Designing a minibinder against a bacterial CoA-binding protein

A tryptophan sat in a loop at the surface of the target, with an arginine right next to it. The pair marked one part of a site on a CoA-binding protein from an Acidobacteriota bacterium, and facing that site was a 72-residue minibinder. Nothing here was tested at the bench: the structures and all effects on binding came from a model.

The target sequence, possibly one domain of the protein: MISWQDILRKGKSIAIVGLSPKPWRASYGVAKYLKDAGYRIYPVNPELLSPFWGLPVSKNLSEIHEVDVVNVFRKSEDLSRLVHEICELPWTPKMCWFQLNMRLELSDEQRLTQKGILVVKDKCLMVEHRLMD

The starting binder: NEEIISAIREIISFLEKRELKKAKKKVEESMRQFKEDSDLQIHLMMMEAGGFADVEKDIKILKMLLADKESQ

The two are predicted to dock like this:
């Protein structure tokens, strides 16, 4: 079984769904950390002006090419729509990482795992990355 | 919301005075008390994981977060 640690060690690209331009927002801090750690960051947020940190910003996941990890910062009420969007993509990420305090419905999680996507929930990707060897 | 604001102010005060043991204790308490606040959780976790190595940065981010909370 491939672990989330293996995916992060080998992976190079991360989509940040819900990246905020406000420095005190969780999504800003995590995205900046991951960018500084060497990952290629793909900002996905319909309300974020392009470019951001010199990176092109996409309005949704269908506008980008395949990434290894989808890191999600969304309200719980928006997750089912996002999961549907992910399941309709012409590509499949290796992992979807739902940040702290998001209530992912079991049926939505099952849709992702049935497509072979590793699901991590209720953890901060930055914190877990810092704690890796 | 007033409890979160009070906690953030207290952490800032301890950091400004370089009372890091007290700041760490209050950070740990605040992480347990305010689990539903993602922005606070992330930044407190970052401060703890970083061992309070960059106090000035920690203060700066917390002041921005405080201002956001006060405007709500």
């Amino acid at each position: 079984m491939i672990s989330w640690q293996d995916i992060l060690r080998k992976g190079k690209s991360i989509a940040i769904v819900g990246l905020s331009p406000k420095p005190w927002r969780a999504s800003y801090g995590v995205a900046k950390y991951l960018k500084d750690a060497g990952y290629r960051i793909y900002p996905v947020n319909p309300e974020l002006l392009s470019p951001f940190w010199g990176l092109p910003v996409s309005k949704n996941l269908s506008e980008i090419h395949e990434v290894d990890v989808v890191n999600v910062f969304r309200k719980s009420e928006d997750l089912s729509r996002l999961v549907h969007e992910i399941c309709e993509l012409p590509w499949t990420p290796k992992m979807c990482w739902f940040q702290l305090n998001m209530r992912l419905e079991l049926s939505d999680e099952q849709r992702l795992t049935q497509k072979g996507i590793l699901v991590v929930k209720d953890k901060c990707l930055m914190v877990e990355h810092r704690l890796m060897d | 919301n007033e409890e979160i604001i009070s906690a953030i102010r207290e952490i800032i005060s301890f950091l400004e005075k370089r009372e890091l043991k007290k700041a760490k204790k209050k950070v740990e308490e605040s992480m347990r008390q305010f689990k539903e606040d993602s922005d606070l959780q992330i930044h407190l976790m970052m401060m703890e994981a970083g061992g309070f190595a960059d106090v000035e940065k920690d203060i700066k981010i917390l002041k921005m977060l405080l201002a956001d909370k006060e405007s709500q």

The binder's third helix made most of the initial interface. Its D39 formed a salt bridge with target R25, while its I42, M45 and M46 met a largely nonpolar patch of target A26, L100, C124, M126 and V127. Binder H43, together with M64, L65 and D68 from the fourth helix, gathered around target W24, and binder K35 and S38 hydrogen-bonded to target N101. A script chose the substitutions, applying each trial to the best design so far, the baseline.

Trial 1, Q41R+D68L, was predicted to be very harmful. Binder Q41, in the third helix, had only grazed target L100, whereas D68 had hydrogen-bonded to target W24 and paired with R25. The model could not place the variant reliably, and the effects of the two substitutions could not be separated.

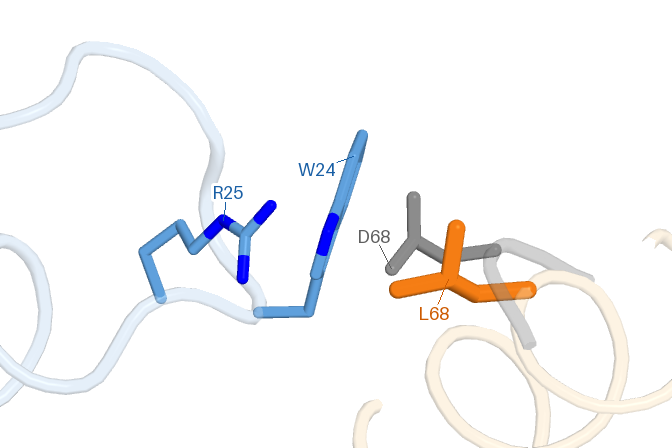
D68L beside target W24 and R25, with the old side chain in gray, the new one in orange and target residues in blue. Dashes in these pictures mark polar contacts in a single prediction; a bond that most other predictions lack is treated as absent in the text.

Trial 2, I42V, made the design more likely to bind, by the model. Isoleucine had touched target A26, L100 and C124, and valine, one carbon smaller, kept only A26. Lost contacts hardly explained a gain, though the smaller side chain may have let the helix sit more comfortably. I42V entered the baseline.

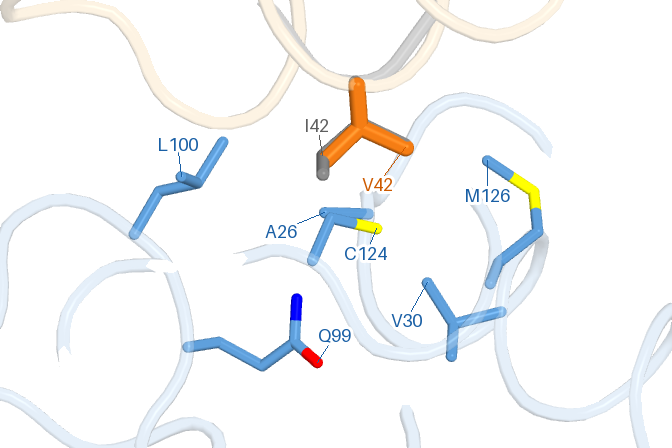
I42V among target A26, V30, Q99, L100, C124 and M126.

In trial 3, I61T was predicted to be harmful. This fourth-helix isoleucine had brushed target P23 and W24, and threonine brushed only W24. A polar hydroxyl was perhaps a poorer neighbour for those rings, even with so light a contact.

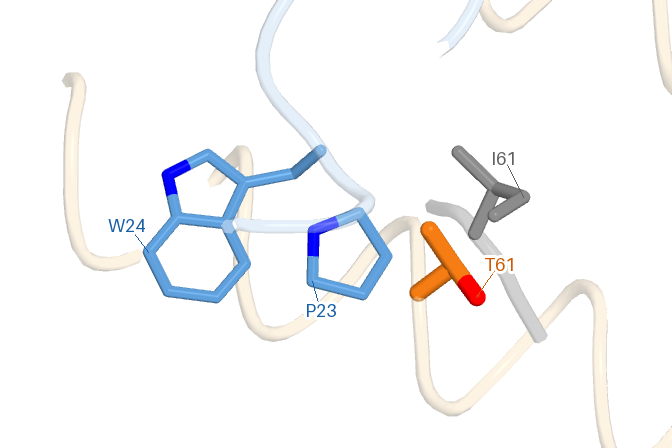
I61T near target P23 and W24.

Trial 4 brought D68Y, which was predicted to be harmless but no improvement. Tyrosine still lay against target W24, without the aspartate's hydrogen bond to it or the salt bridge to target R25. Those polar contacts therefore looked dispensable, although the baseline kept D68.

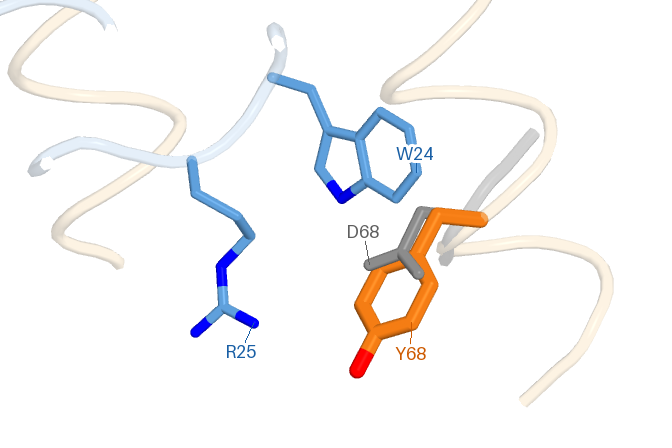
D68Y next to target W24 and R25.

With D39W, in trial 5, the model rated binding far less likely. The aspartate had rested against target R25, paired with its charge and hydrogen-bonded to the backbone of target A26. With tryptophan, no dependable complex emerged. A bulky, neutral ring presumably could not stand in for a small carboxylate.

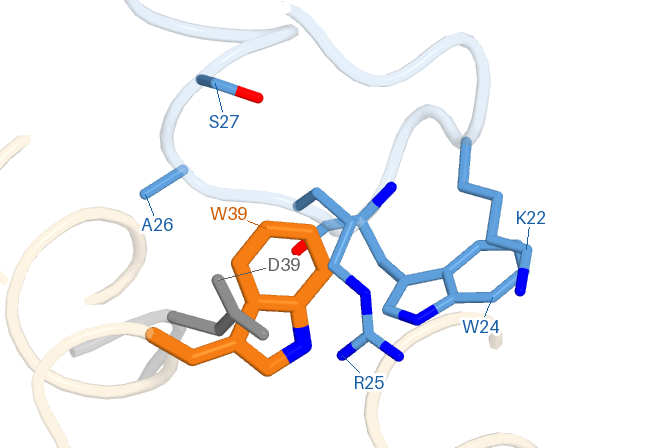
D39W laid onto the earlier design's pose, with target K22, W24, R25, A26 and S27.

Trial 6 combined D39W+M64Y and was predicted to be severely harmful. Binder M64 had leaned on target P23 and W24, but the variant had no reliable placement in which to examine the tyrosine. Whatever it did, it failed to make up for D39W.

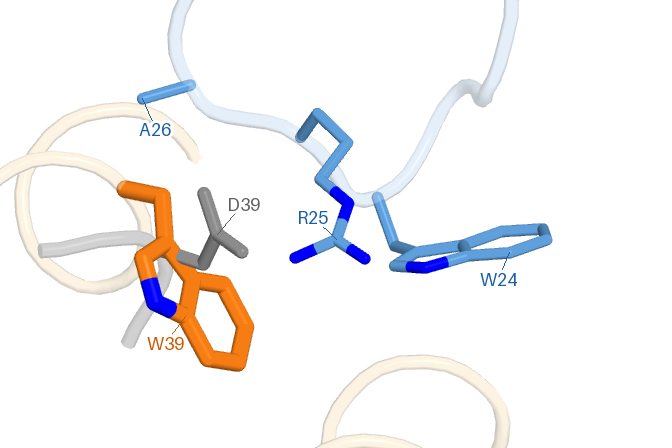
D39W with target W24, R25 and A26.

Trial 7, E36R, was predicted to be very helpful. In the loop before the binder's third helix, glutamate had offered only a backbone hydrogen bond to target N101. Arginine kept that, added a side-chain hydrogen bond to N101 and formed a salt bridge with target D122. Trading a negative charge for a positive one near that aspartate was a plausible source of the gain. Elsewhere, binder S38 gave up its hydrogen bonds and rested on target L100, while binder V42 reached target G29 and binder M45 reached target R130. E36R joined I42V in the baseline.

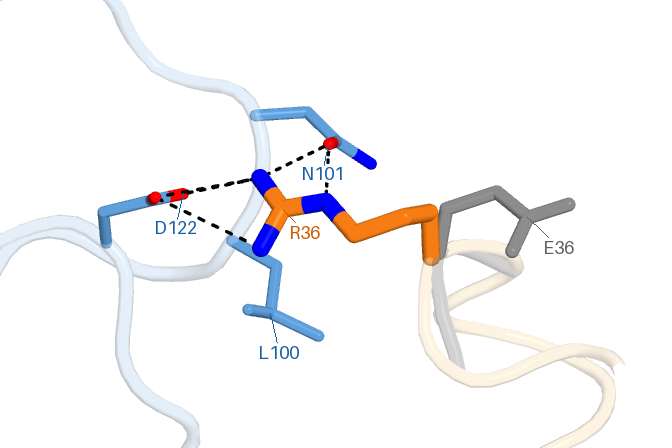
E36R with target L100, N101 and D122, the old binder laid onto the new pose.

Trial 8, R36G, left the design less likely to bind, by the model. Glycine preserved the backbone bond to target N101 but had no side chain to offer N101 or D122, and binder M45 lost touch with target R130. This suggested that arginine had contributed something beyond removing the glutamate.

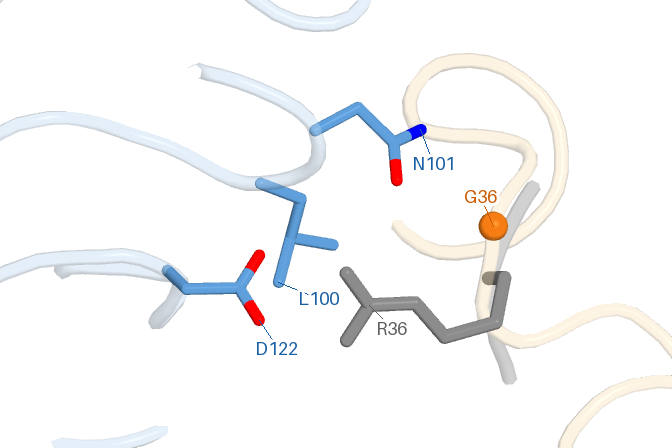
R36G beside target L100, N101 and D122.

For A49V, in trial 9, the prediction was neutral. Alanine, in the third helix, had scarcely reached target R130, whereas valine settled against both R130 and L131. Meanwhile binder R36 lost its bonds to target N101 and D122, and binder K35 and S38 regained their original hydrogen bonds. A gain at one end of the helix may have cancelled a loss at the other. A49 stayed.

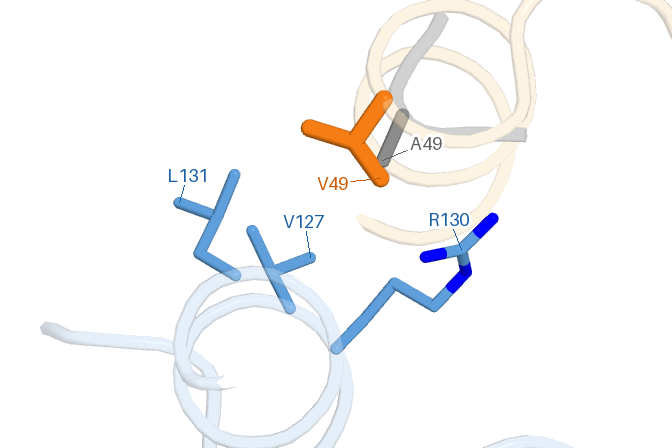
A49V with target V127, R130 and L131, the old binder laid onto the new pose.

D68V, in trial 10, was predicted to be harmless, and was not carried forward. Valine kept the contact with target W24 and dropped the salt bridge to R25, while binder D39 picked up a contact with that tryptophan. As with tyrosine, position 68 seemed to manage without a charge.

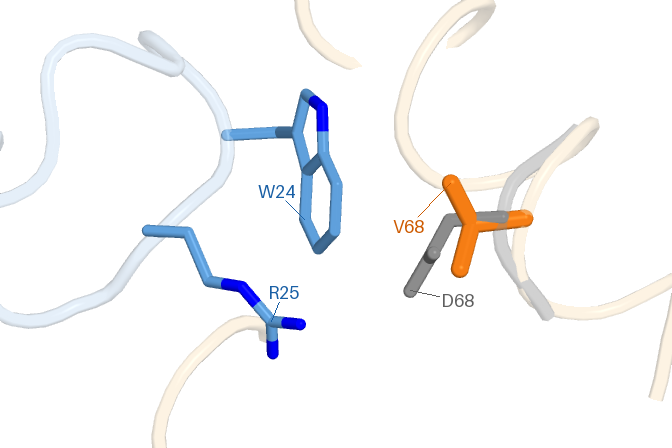
D68V near target W24 and R25.

Trial 11, D39V+K57E, made binding much less likely in the model, which found no trustworthy arrangement for the complex. Binder K57, in the fourth helix, had made no lasting target contact. Suspicion thus fell on losing the aspartate's bonds to target R25 and A26, though neither substitution was tried alone.

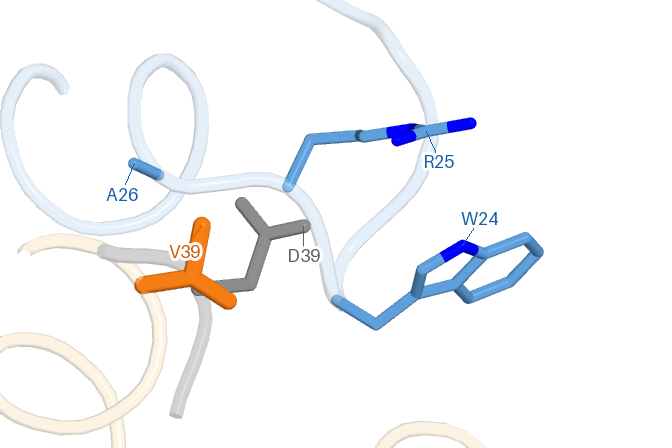
D39V beside target W24, R25 and A26.

Trial 12 paired K57H+L65Y, a combination predicted to be harmful. Binder position 57 had no steady hold on the target before or after, and tyrosine at 65 lay against target W24 as leucine had. The contacts did not explain the decline or show which substitution caused it.

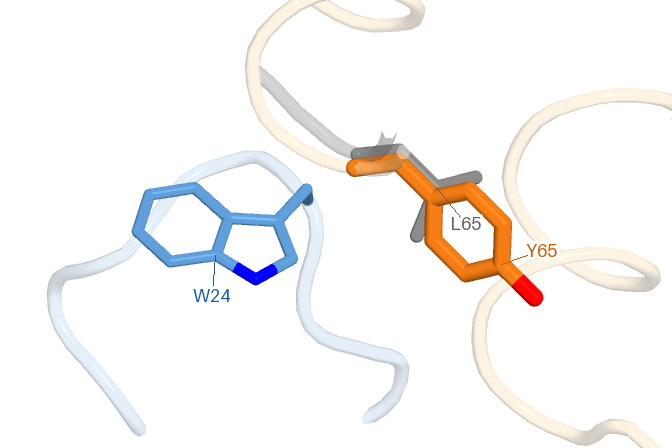
L65Y next to target W24.

After M64I, in trial 13, the design was less likely to bind, by the model. Both side chains touched target W24, but binder D68 no longer rested against that ring. Isoleucine branches close to the backbone, and may have fitted around the tryptophan less easily than flexible methionine.

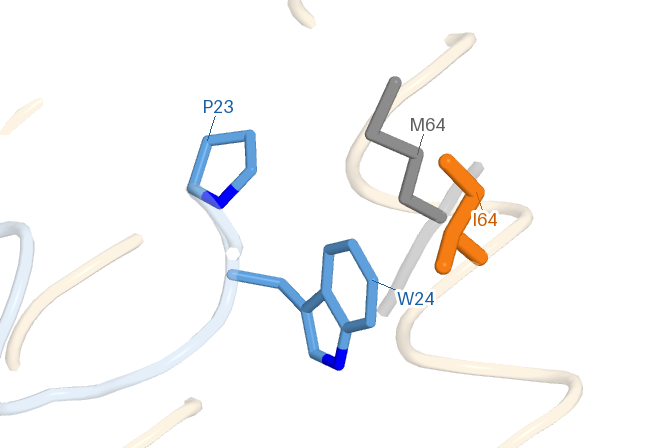
M64I with target P23 and W24.

Trial 14, D39L, was predicted to be very harmful, leaving no credible bound structure. Leucine branches much as aspartate does, but its side chain can neither pair with target R25 nor hydrogen-bond to the A26 backbone. A similar shape was apparently not enough.

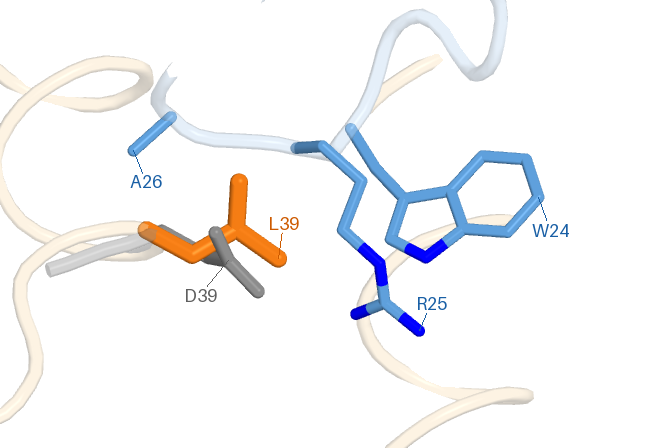
D39L laid onto the earlier design's pose, with target W24, R25 and A26.

In trial 15, R36E+D39E made the design far less likely to bind, by the model, and its position on the target was uncertain. R36E removed the binder's salt bridge to target D122, while D39E kept the charge that had faced target R25 but lengthened the side chain. Undoing E36R could have accounted for much of the loss, so glutamate at 39 remained an open question.

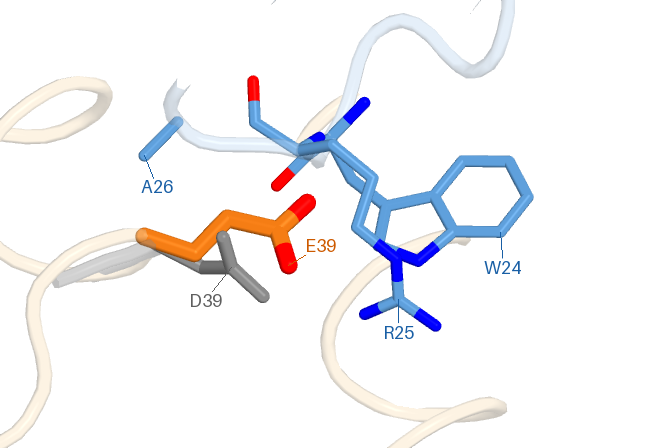
D39E laid onto the earlier design's pose, beside target W24, R25 and A26.

Trial 16, L65M, was predicted to be harmless, with nothing gained. Methionine took over leucine's contact with target W24, suggesting that either medium-sized nonpolar side chain could serve. The baseline retained leucine.

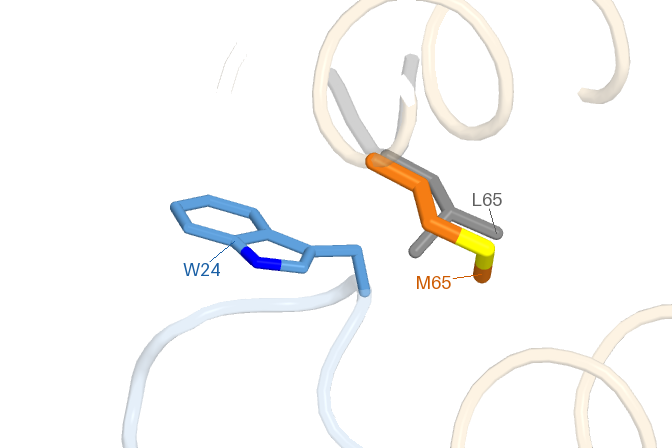
L65M beside target W24.

D39G, in trial 17, was predicted to be strongly harmful. Glycine only skimmed target W24 and A26, with the salt bridge to R25 and the hydrogen bond to A26 gone. Binder V42 gained a contact with target M126, and binder I61 slipped off target W24. Since glycine added no bulk, the simplest reading of the glycine, leucine and tryptophan results was that the carboxylate itself mattered.

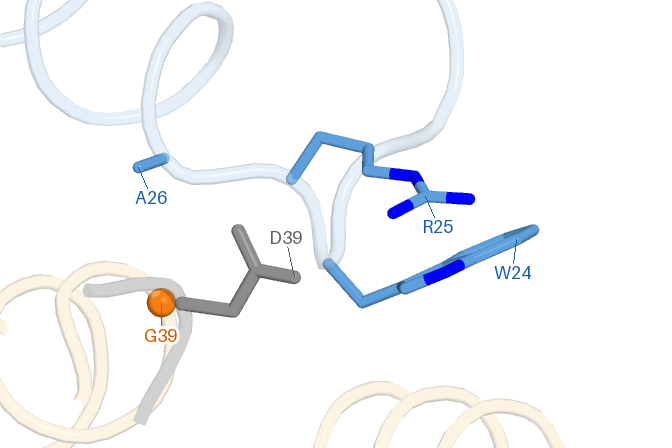
D39G near target W24, R25 and A26.

Trial 18, S38H+H43V, was predicted to be helpful. Serine, in the third helix, had touched only target L100, whereas histidine reached target A26, F73, Q99, L100 and C124, its ring apparently filling a hollow. Valine at 43 stayed against target W24 but gave up the hydrogen bonds that histidine had by then been making to the backbone of target P23 and R25. Binder R36 also met target L100, and binder M46 met target K32. The broader packing was a likely explanation, but neither substitution could be credited alone. Both entered the baseline.

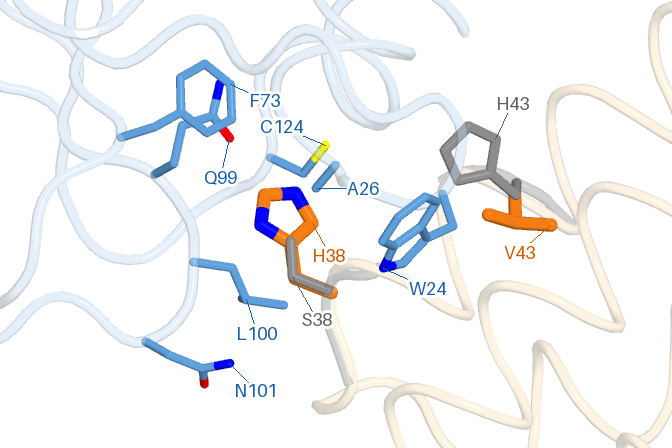
S38H+H43V among target W24, A26, F73, Q99, L100, N101 and C124.

Trial 19, E48D, left the design about as likely to bind, by the model. The third-helix glutamate had just grazed target R130, and the shorter aspartate made no lasting contact. Binder M46 also parted from target K32, at no evident cost. E48 stayed.

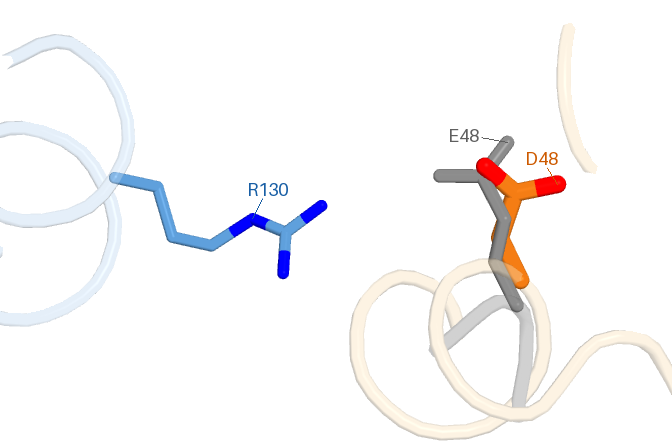
E48D near target R130.

The best design was therefore the one from trial 18, carrying E36R+S38H+I42V+H43V. The model gave it a well-defined interface and rated it far more likely to bind than the starting design.

Its sequence: NEEIISAIREIISFLEKRELKKAKKKVEESMRQFKRDHDLQVVLMMMEAGGFADVEKDIKILKMLLADKESQ

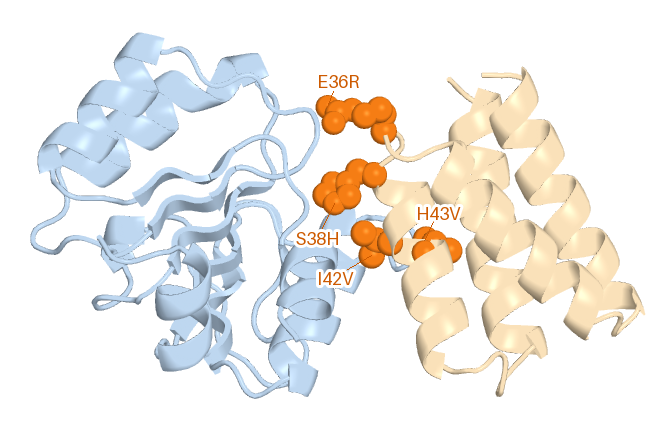
The whole final complex, with the target in pale blue, the binder in pale orange and the side chains that differ from the start as orange spheres.

So what did this target want from a binder? Above all, the predictions favored an aspartate at binder position 39, facing target R25 and the A26 backbone, and an arginine at binder position 36, within reach of target N101 and D122. Along the third helix they preferred valine to isoleucine at 42, and favored histidine at 38 together with valine at 43. Binder M45 and M46 covered the area around target M126, though neither was varied.

Around target W24, the predictions favored a nonpolar surround from the binder: isoleucine at 61, methionine at 64, and leucine or methionine at 65. Binder positions 48, 49 and 68 tolerated the single substitutions tried. The changes to avoid, by the model, were removing the carboxylate at 39, giving up the arginine at 36, and placing threonine at 61 or isoleucine at 64, along with the combinations Q41R+D68L and K57H+L65Y.